The starting design is an 88-residue minibinder that rests its first and fourth helices against a HAD family phosphatase from Chloroflexota. Nothing here has been assayed: every structure and every effect on binding is a computed prediction.

Target sequence: MAKTIIFDLGGVLVNLDWDKVCAPLTDLSSQTYDAVMAEVQNGPIVELSMLGHLTPGEFHQALCAKISADIPFDLFIDIWNGILSADDDMASFVAELGSEHSLALASNTDAIHLAFARENFSVMGTFQQFFLSYEMALLKPDPAYFHHVLYGLWASPENCVFIDDRPENVRSASNIGINGLVFESIRKLKSDLESVL

Starting design: MFSNKTKADIIRYQFHLNLGPFFEEYEEEYEEAEELIDKLANGEISLEELAEKFEEIAERLKDKDDEFYYYMKQLVKTVKLLAELENN

Backbone model:
Amino acid sequence: MAKTIIFDLGGVLVNLDWDKVCAPLTDLSSQTYDAVMAEVQNGPIVELSMLGHLTPGEFHQALCAKISADIPFDLFIDIWNGILSADDDMASFVAELGSEHSLALASNTDAIHLAFARENFSVMGTFQQFFLSYEMALLKPDPAYFHHVLYGLWASPENCVFIDDRPENVRSASNIGINGLVFESIRKLKSDLESVL
Amino acid sequence: MFSNKTKADIIRYQFHLNLGPFFEEYEEEYEEAEELIDKLANGEISLEELAEKFEEIAERLKDKDDEFYYYMKQLVKTVKLLAELENN
């Protein structure tokens, strides 16, 4: 029975290093590291950007104003993308899965990070469909996000596997019948996939 | 940072994107929401009042249509994000 495997991006396919963003922004800001980190990780400006309501320029201006920083646009974009780095072992594993299964990506992300990831990470070339919060105006773990994913796949939830490092996202997908797997490592993922594929 | 028109434009974009397909089935609720967005744009209601009104619309359909309910709840979250920014 062929299943569609749906992957989160950050913390699953690619590594996230919040310090690579927060440290340089703090150095250019009058605010504390903790205040900057709160805005960067979970602030309302970042959430509006992830919902597609801010252009890159508007996001830049709003976030810099919020953290009391005056950062040129091109430097800001370089700092913002600095959170992402490749995971070559994960990319190899996902390429192998893609030879036998349909792969989709489901991410809370913004257009800045997504464009950078597509340009710089070969793993992005293995996915046939993209379900991006900034294009859908929906965020995980909201159930509407996952209903929209199922509609876009033309798939029954029992024929989908969803892999995310955040348990609340996995729980939301599982509540509507998707086979949810919490990502911890490639080793655990391989074992978990044996029981659902 | 955002004018009333810009706040309304953000909310209207998400509303049309996610709830547009429900117009024929839930025309009264759809038109009620559009009027409320227009009132925000004109400064006639606050973001807080808009969130309350959208919540009321969502609750009327909670047991009738799960997709409409969840899309409206996500829209309420966007309204609350804008209110948070306005208060800071």

On the binder's first helix, I10 lies against target H53, while Q14 hydrogen-bonds to that histidine and to the backbone of target A137. Binder L17 and N18 meet target M136 and L138, respectively, and F2, in the preceding loop, touches target L54.

Along the fourth helix, Y70 covers target P143, A144 and H147, and Y71 hydrogen-bonds to target H148. Binder Y71 and Q74 both contact target L138, and K77 forms a salt bridge with target D142. Farther along, binder L81, L82, E84 and L85 face the target helix bearing P44, I45, E47 and L48. This design is the current lead until a variant improves on it.

## Variant 1: Y70I and K77T

Here the binder carries Y70I and K77T, and it is predicted to bind far less well than the starting design. Of the tyrosine's three target partners, isoleucine keeps only A144. Threonine, short and uncharged, loses the salt bridge to target D142 and finds no stable replacement. Either loss could contribute.

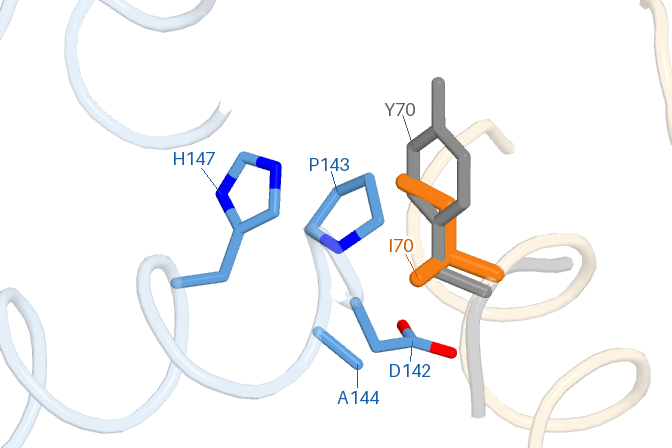
Binder Y70I, with the old side chain in gray, the new one in orange, and target D142, P143, A144 and H147 in blue. In every panel, a dashed line is a polar contact in that particular model; the description keeps to bonds found in a majority of the models.

## Variant 2: F2M and I10Y

F2M with I10Y is flagged for a large predicted loss of affinity. The original residues lie against target L54 and H53, but the variant cannot be placed reliably on the target. Its contacts are therefore unknown and cannot explain the result.

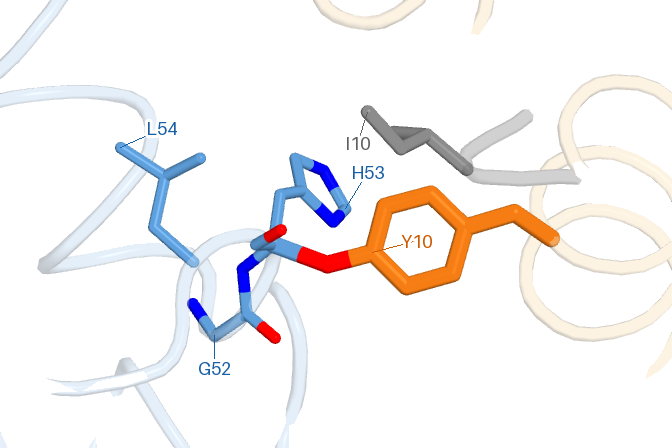
Binder I10Y beside target G52, H53 and L54.

## Variant 3: L17W and Y71Q

For L17W with Y71Q, the computed verdict is a severely impaired binder. No dependable binding arrangement emerges. Tryptophan may be too bulky where leucine meets target M136, or glutamine may be a poor substitute for the ring resting on target L138 and A144.

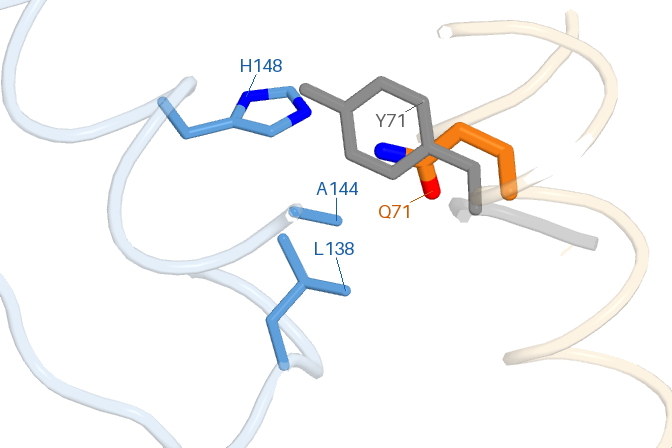
Binder Y71Q with target L138, A144 and H148.

## Variant 4: T78M and N88E

Introduced together, T78M and N88E greatly compromise predicted affinity. Binder T78 only grazes target L48, L51 and H53, and the terminal N88 hardly reaches target K66. The variant's placement is uncertain, leaving the cause open, but light contact evidently does not guarantee freedom to substitute.

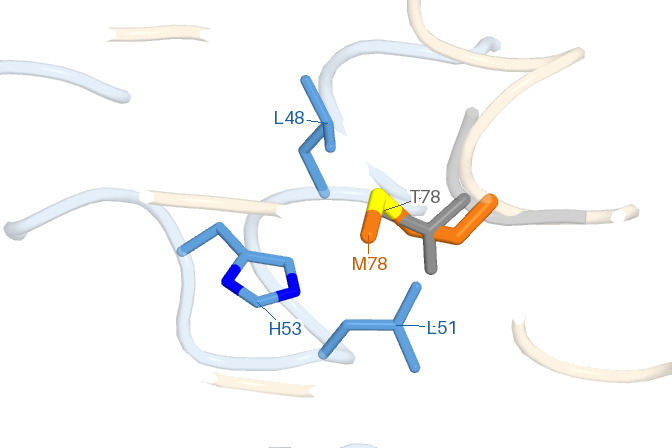
Binder T78M near target L48, L51 and H53.

## Variant 5: Y70H and L85V

Carrying Y70H and L85V, the binder outperforms the starting design in predicted binding. Histidine keeps a ring against target P143 and A144 but leaves H147, while valine touches target P44 in place of I45.

Their neighbors adjust too. Binder D66 gains a hydrogen bond to target H147, binder E67 settles against the same residue, and Q74 hydrogen-bonds to the backbone of target L139. These gains may outweigh the loss of K77's salt bridge to target D142, though neither substitution can be credited alone. Both are carried forward in the current lead.

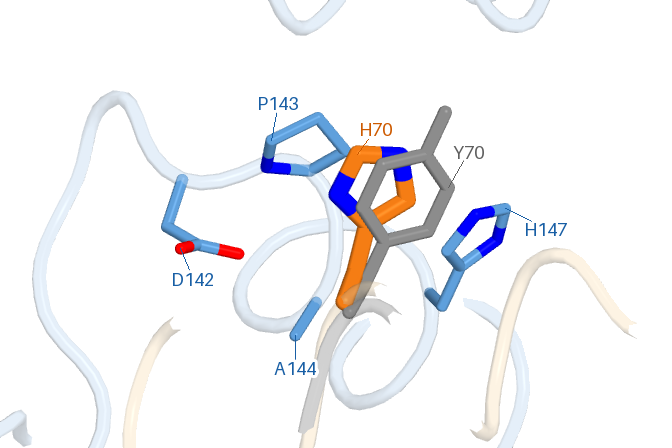
Binder Y70H with target D142, P143, A144 and H147.

## Variant 6: E67L and L82F

E67L with L82F registers as a predicted gain in affinity. Both positions keep their partners, L67 against target H147 and F82 against target L48. Elsewhere, binder F2 picks up target E58, and D66 loses its hydrogen bond to target H147. Leucine and phenylalanine may offer more nonpolar surface to bury at existing contacts, although their separate contributions are unknown. This variant becomes the current lead.

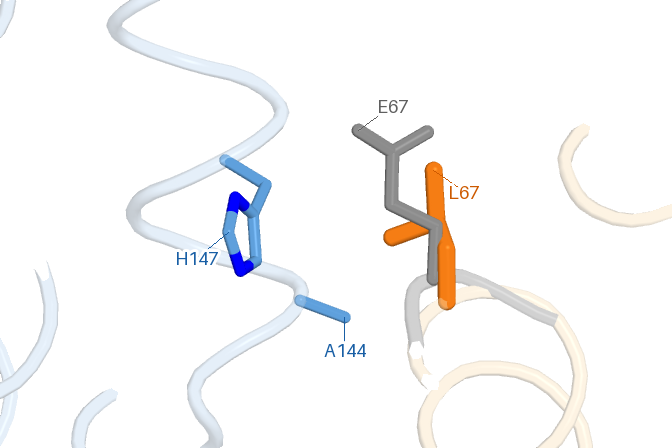
Binder E67L beside target A144 and H147.

## Variant 7: Q14I and L17D

The Q14I and L17D variant is judged a much poorer binder than the current lead in the predictions. It has no trustworthy bound structure. Isoleucine's side chain cannot supply glutamine's hydrogen bonds to target H53 and A137, and aspartate would bring a charge to the nonpolar target M136, so both are plausible liabilities.

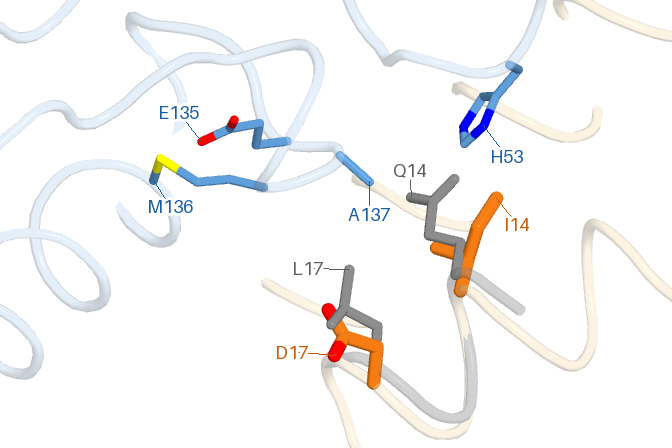
Binder Q14I and L17D with target H53, E135, M136 and A137.

## Variant 8: L81K and V85F

With L81K and V85F in place, expected affinity falls sharply. In the current lead, L81 sits among target P44, E47 and L48, with V85 also on target P44. Burying a lysine or fitting a large ring here may be costly, but the modelled complex is too uncertain to tell.

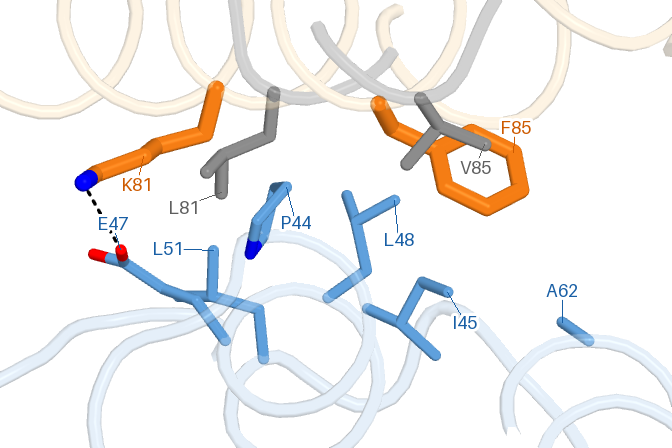
Binder L81K and V85F facing target P44, I45, E47 and L48.

## Variant 9: L67E and H70D

This binder bears L67E and H70D, and it roughly matches the current lead in predicted binding. The restored glutamate still touches target H147. Aspartate keeps target P143 and A144 and adds packing and a hydrogen bond with H147, while binder K77 slips off target L139. Gains and losses may cancel, and a ring at position 70 appears dispensable in this setting. The current lead keeps L67 and H70.

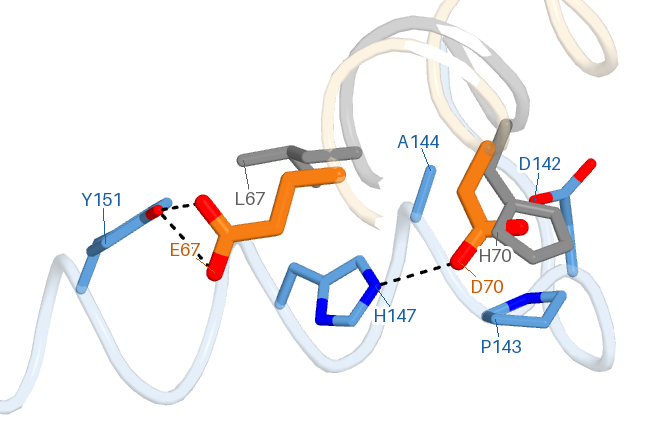
Binder H70D and L67E with target P143, A144, H147 and Y151.

## Variant 10: L67N and L81S

L67N with L81S is flagged for a steep drop in predicted affinity. Two leucines become smaller polar residues, and no reliable placement is found. The likely cost is nonpolar packing, against target H147 at one site and target P44, E47 and L48 at the other.

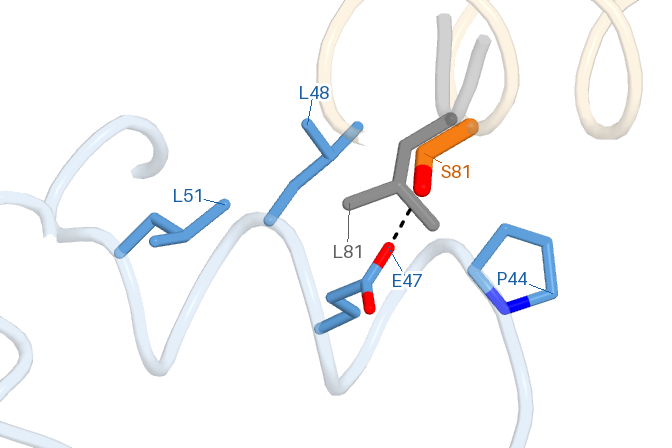
Binder L81S near target P44, E47, L48 and L51.

## Variant 11: Y71W and L81Y

For Y71W with L81Y, the prediction is a far weaker binder. Both substitutions enlarge side chains already in contact, Y71 with target L138 and A144, and L81 with the target helix around E47. Crowding is a reasonable guess, though there is no dependable structure to confirm it.

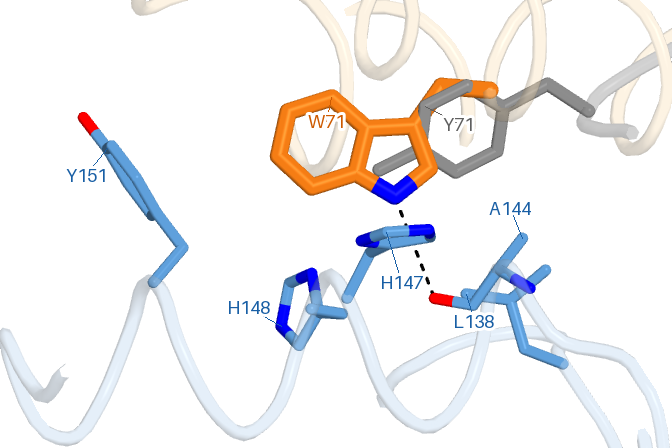
Binder Y71W with target L138, A144, H147 and H148.

## Variant 12: I10Y and K77R

Introducing I10Y and K77R leaves modelled affinity badly compromised. Tyrosine stays on target H53 and adds a hydrogen bond to target E58. Arginine preserves the salt bridge that K77 makes with target E47 in the current lead, but loses contact with target L139.

Elsewhere, binder T78 and V85 gain contacts with target H53 and I45, while two hydrogen bonds disappear: Q74 to the backbone of target L139, and N88's backbone to target K66. Losing hold of L139 may matter, but this mixed picture does not readily explain so large a decline.

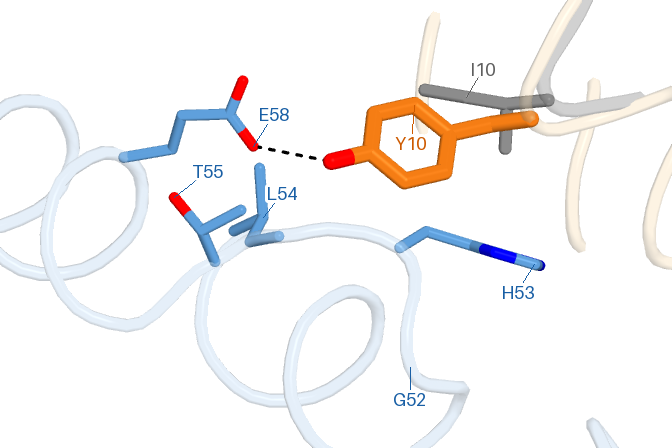
Binder I10Y beside target H53, L54 and E58.

## Variant 13: Q14Y and V85Y

Here the substitutions are Q14Y and V85Y, and the binder is expected to fall far short of the current lead. How it would sit is unresolved. Tyrosine can form hydrogen bonds, but its rigid ring probably cannot reproduce glutamine's link between target H53 and A137. The second tyrosine also adds bulk beside target P44.

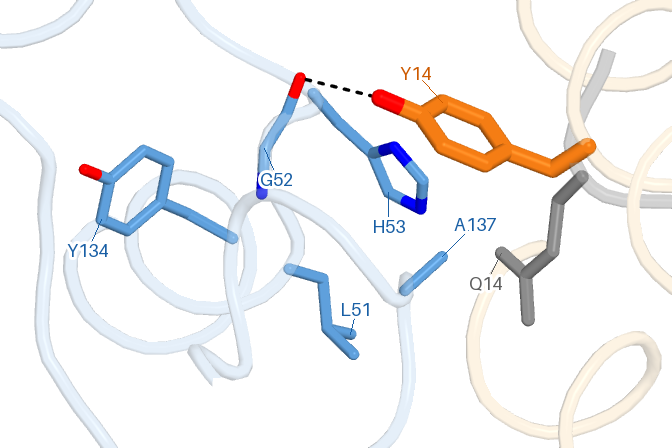
Binder Q14Y with target G52, H53, Y134 and A137.

## Variant 14: L67N and V85Y

L67N with V85Y registers as a large predicted affinity loss. Asparagine still meets target H147, and tyrosine extends from target P44 to I45 and A62. Binder D66 regains its hydrogen bond to target H147, while F2 leaves target E58. The contacts alone do not account for the outcome; one possibility is the cost of removing water from the new polar groups.

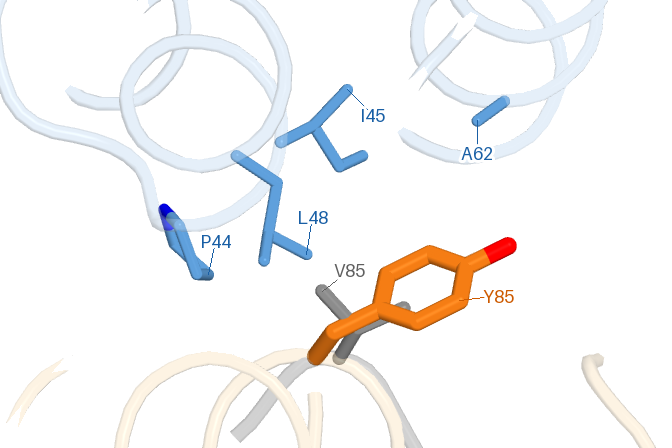
Binder V85Y near target P44, I45, L48 and A62.

## Variant 15: Q14I and D66L

On Q14I with D66L, the computed verdict is a greatly weakened binder. The variant finds no convincing position on the target. Since D66 only brushes target H147 in the current lead, suspicion falls on the loss of Q14's hydrogen bonds, although the pairing does not isolate that effect.

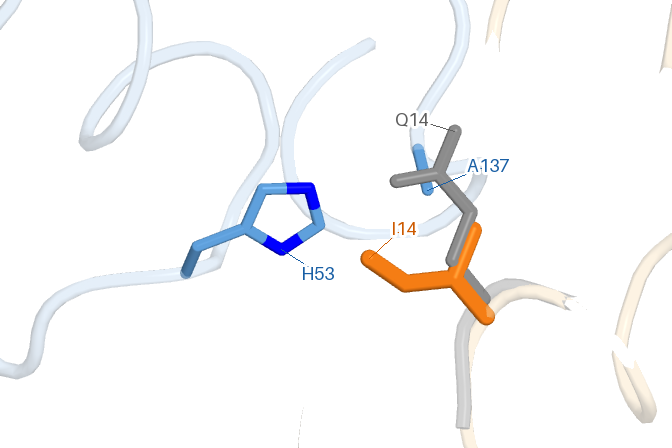
Binder Q14I beside target H53 and A137.

## Variant 16: Q14V and F82R

Built into the current lead, Q14V and F82R give a much lower predicted affinity. Valine lacks a polar group for target H53 and A137, and arginine puts a charge where phenylalanine meets the nonpolar target L48. Either mismatch could matter, but the bound arrangement remains uncertain.

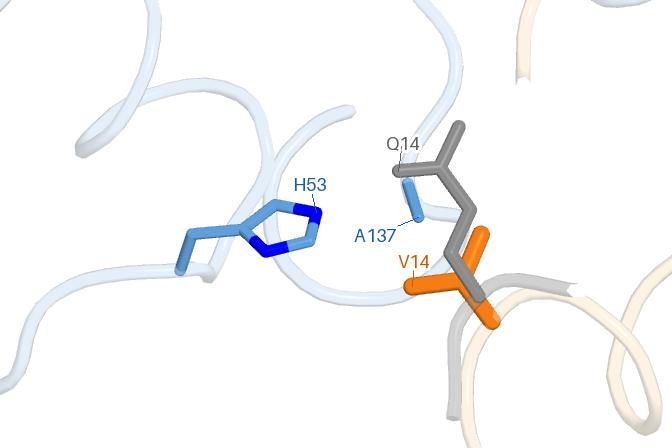
Binder Q14V with target H53 and A137.

## Variant 17: N18I and Q74R

With N18I and Q74R, the binder underperforms the current lead in predicted binding. Both positions stay against target L138. Arginine reaches target L51 and forms salt bridges with target E47 and D142, but gives up the hydrogen bond to the backbone of target L139. Binder K77 switches from target E47 to D142 and also leaves L139. The added charge pairs may not repay the looser hold on this target loop.

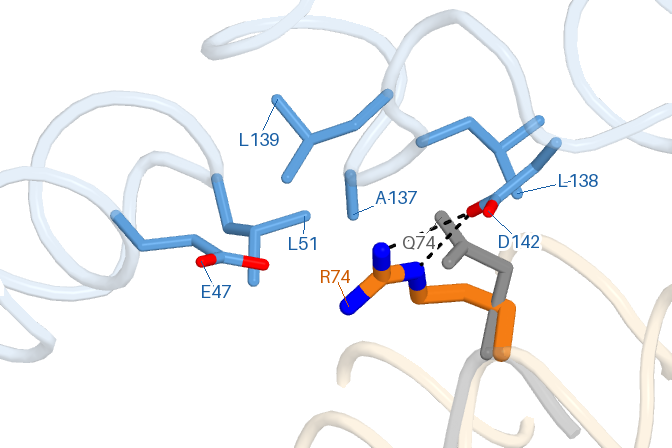
Binder Q74R among target E47, L51, L138, L139 and D142.

## What the predictions favor

The best design overall is variant 6, which carries E67L, Y70H, L82F and L85V. It is predicted to bind far better than the starting design, and its interface is modelled with confidence.

Final design: MFSNKTKADIIRYQFHLNLGPFFEEYEEEYEEAEELIDKLANGEISLEELAEKFEEIAERLKDKDDLFYHYMKQLVKTVKLFAEVENN

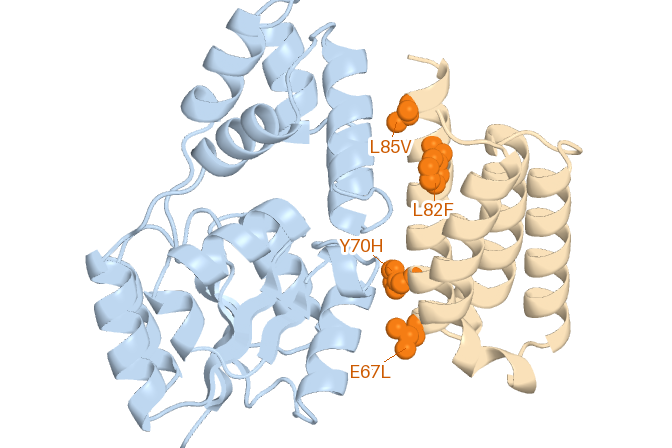
The final complex, with the target in pale blue, the binder in pale orange, and the side chains changed by E67L, Y70H, L82F and L85V as orange spheres.

Because substitutions come in pairs, preferences at single positions are inferences. On the binder's first helix, the predictions favor keeping Q14, whose amide links target H53 to the backbone of A137; every variant replacing it fares far worse. Around it, they favor retaining nonpolar F2, I10 and L17 against target L54, H53 and M136.

On the fourth helix, they favor Y71 against target L138 and A144, Q74 bonded to the backbone of target L139, and K77 between target E47 and L139. The target patch from P44 to L48 appears to suit nonpolar side chains of particular sizes: leucine at binder position 81, phenylalanine at 82 and compact valine at 85. Near target P143, A144 and H147 there is more latitude, with binder L67 and H70 performing about as well as E67 and D70.

The predictions disfavor variants with charged, small polar or aromatic replacements for binder L81, aromatic rings at 85, tyrosine at 10, asparagine at 67, or charges facing target M136 and L48. Overall, they favor well-sized nonpolar packing that preserves the hydrogen bonds of Q14 and Q74 over larger side chains that merely reach more of the target.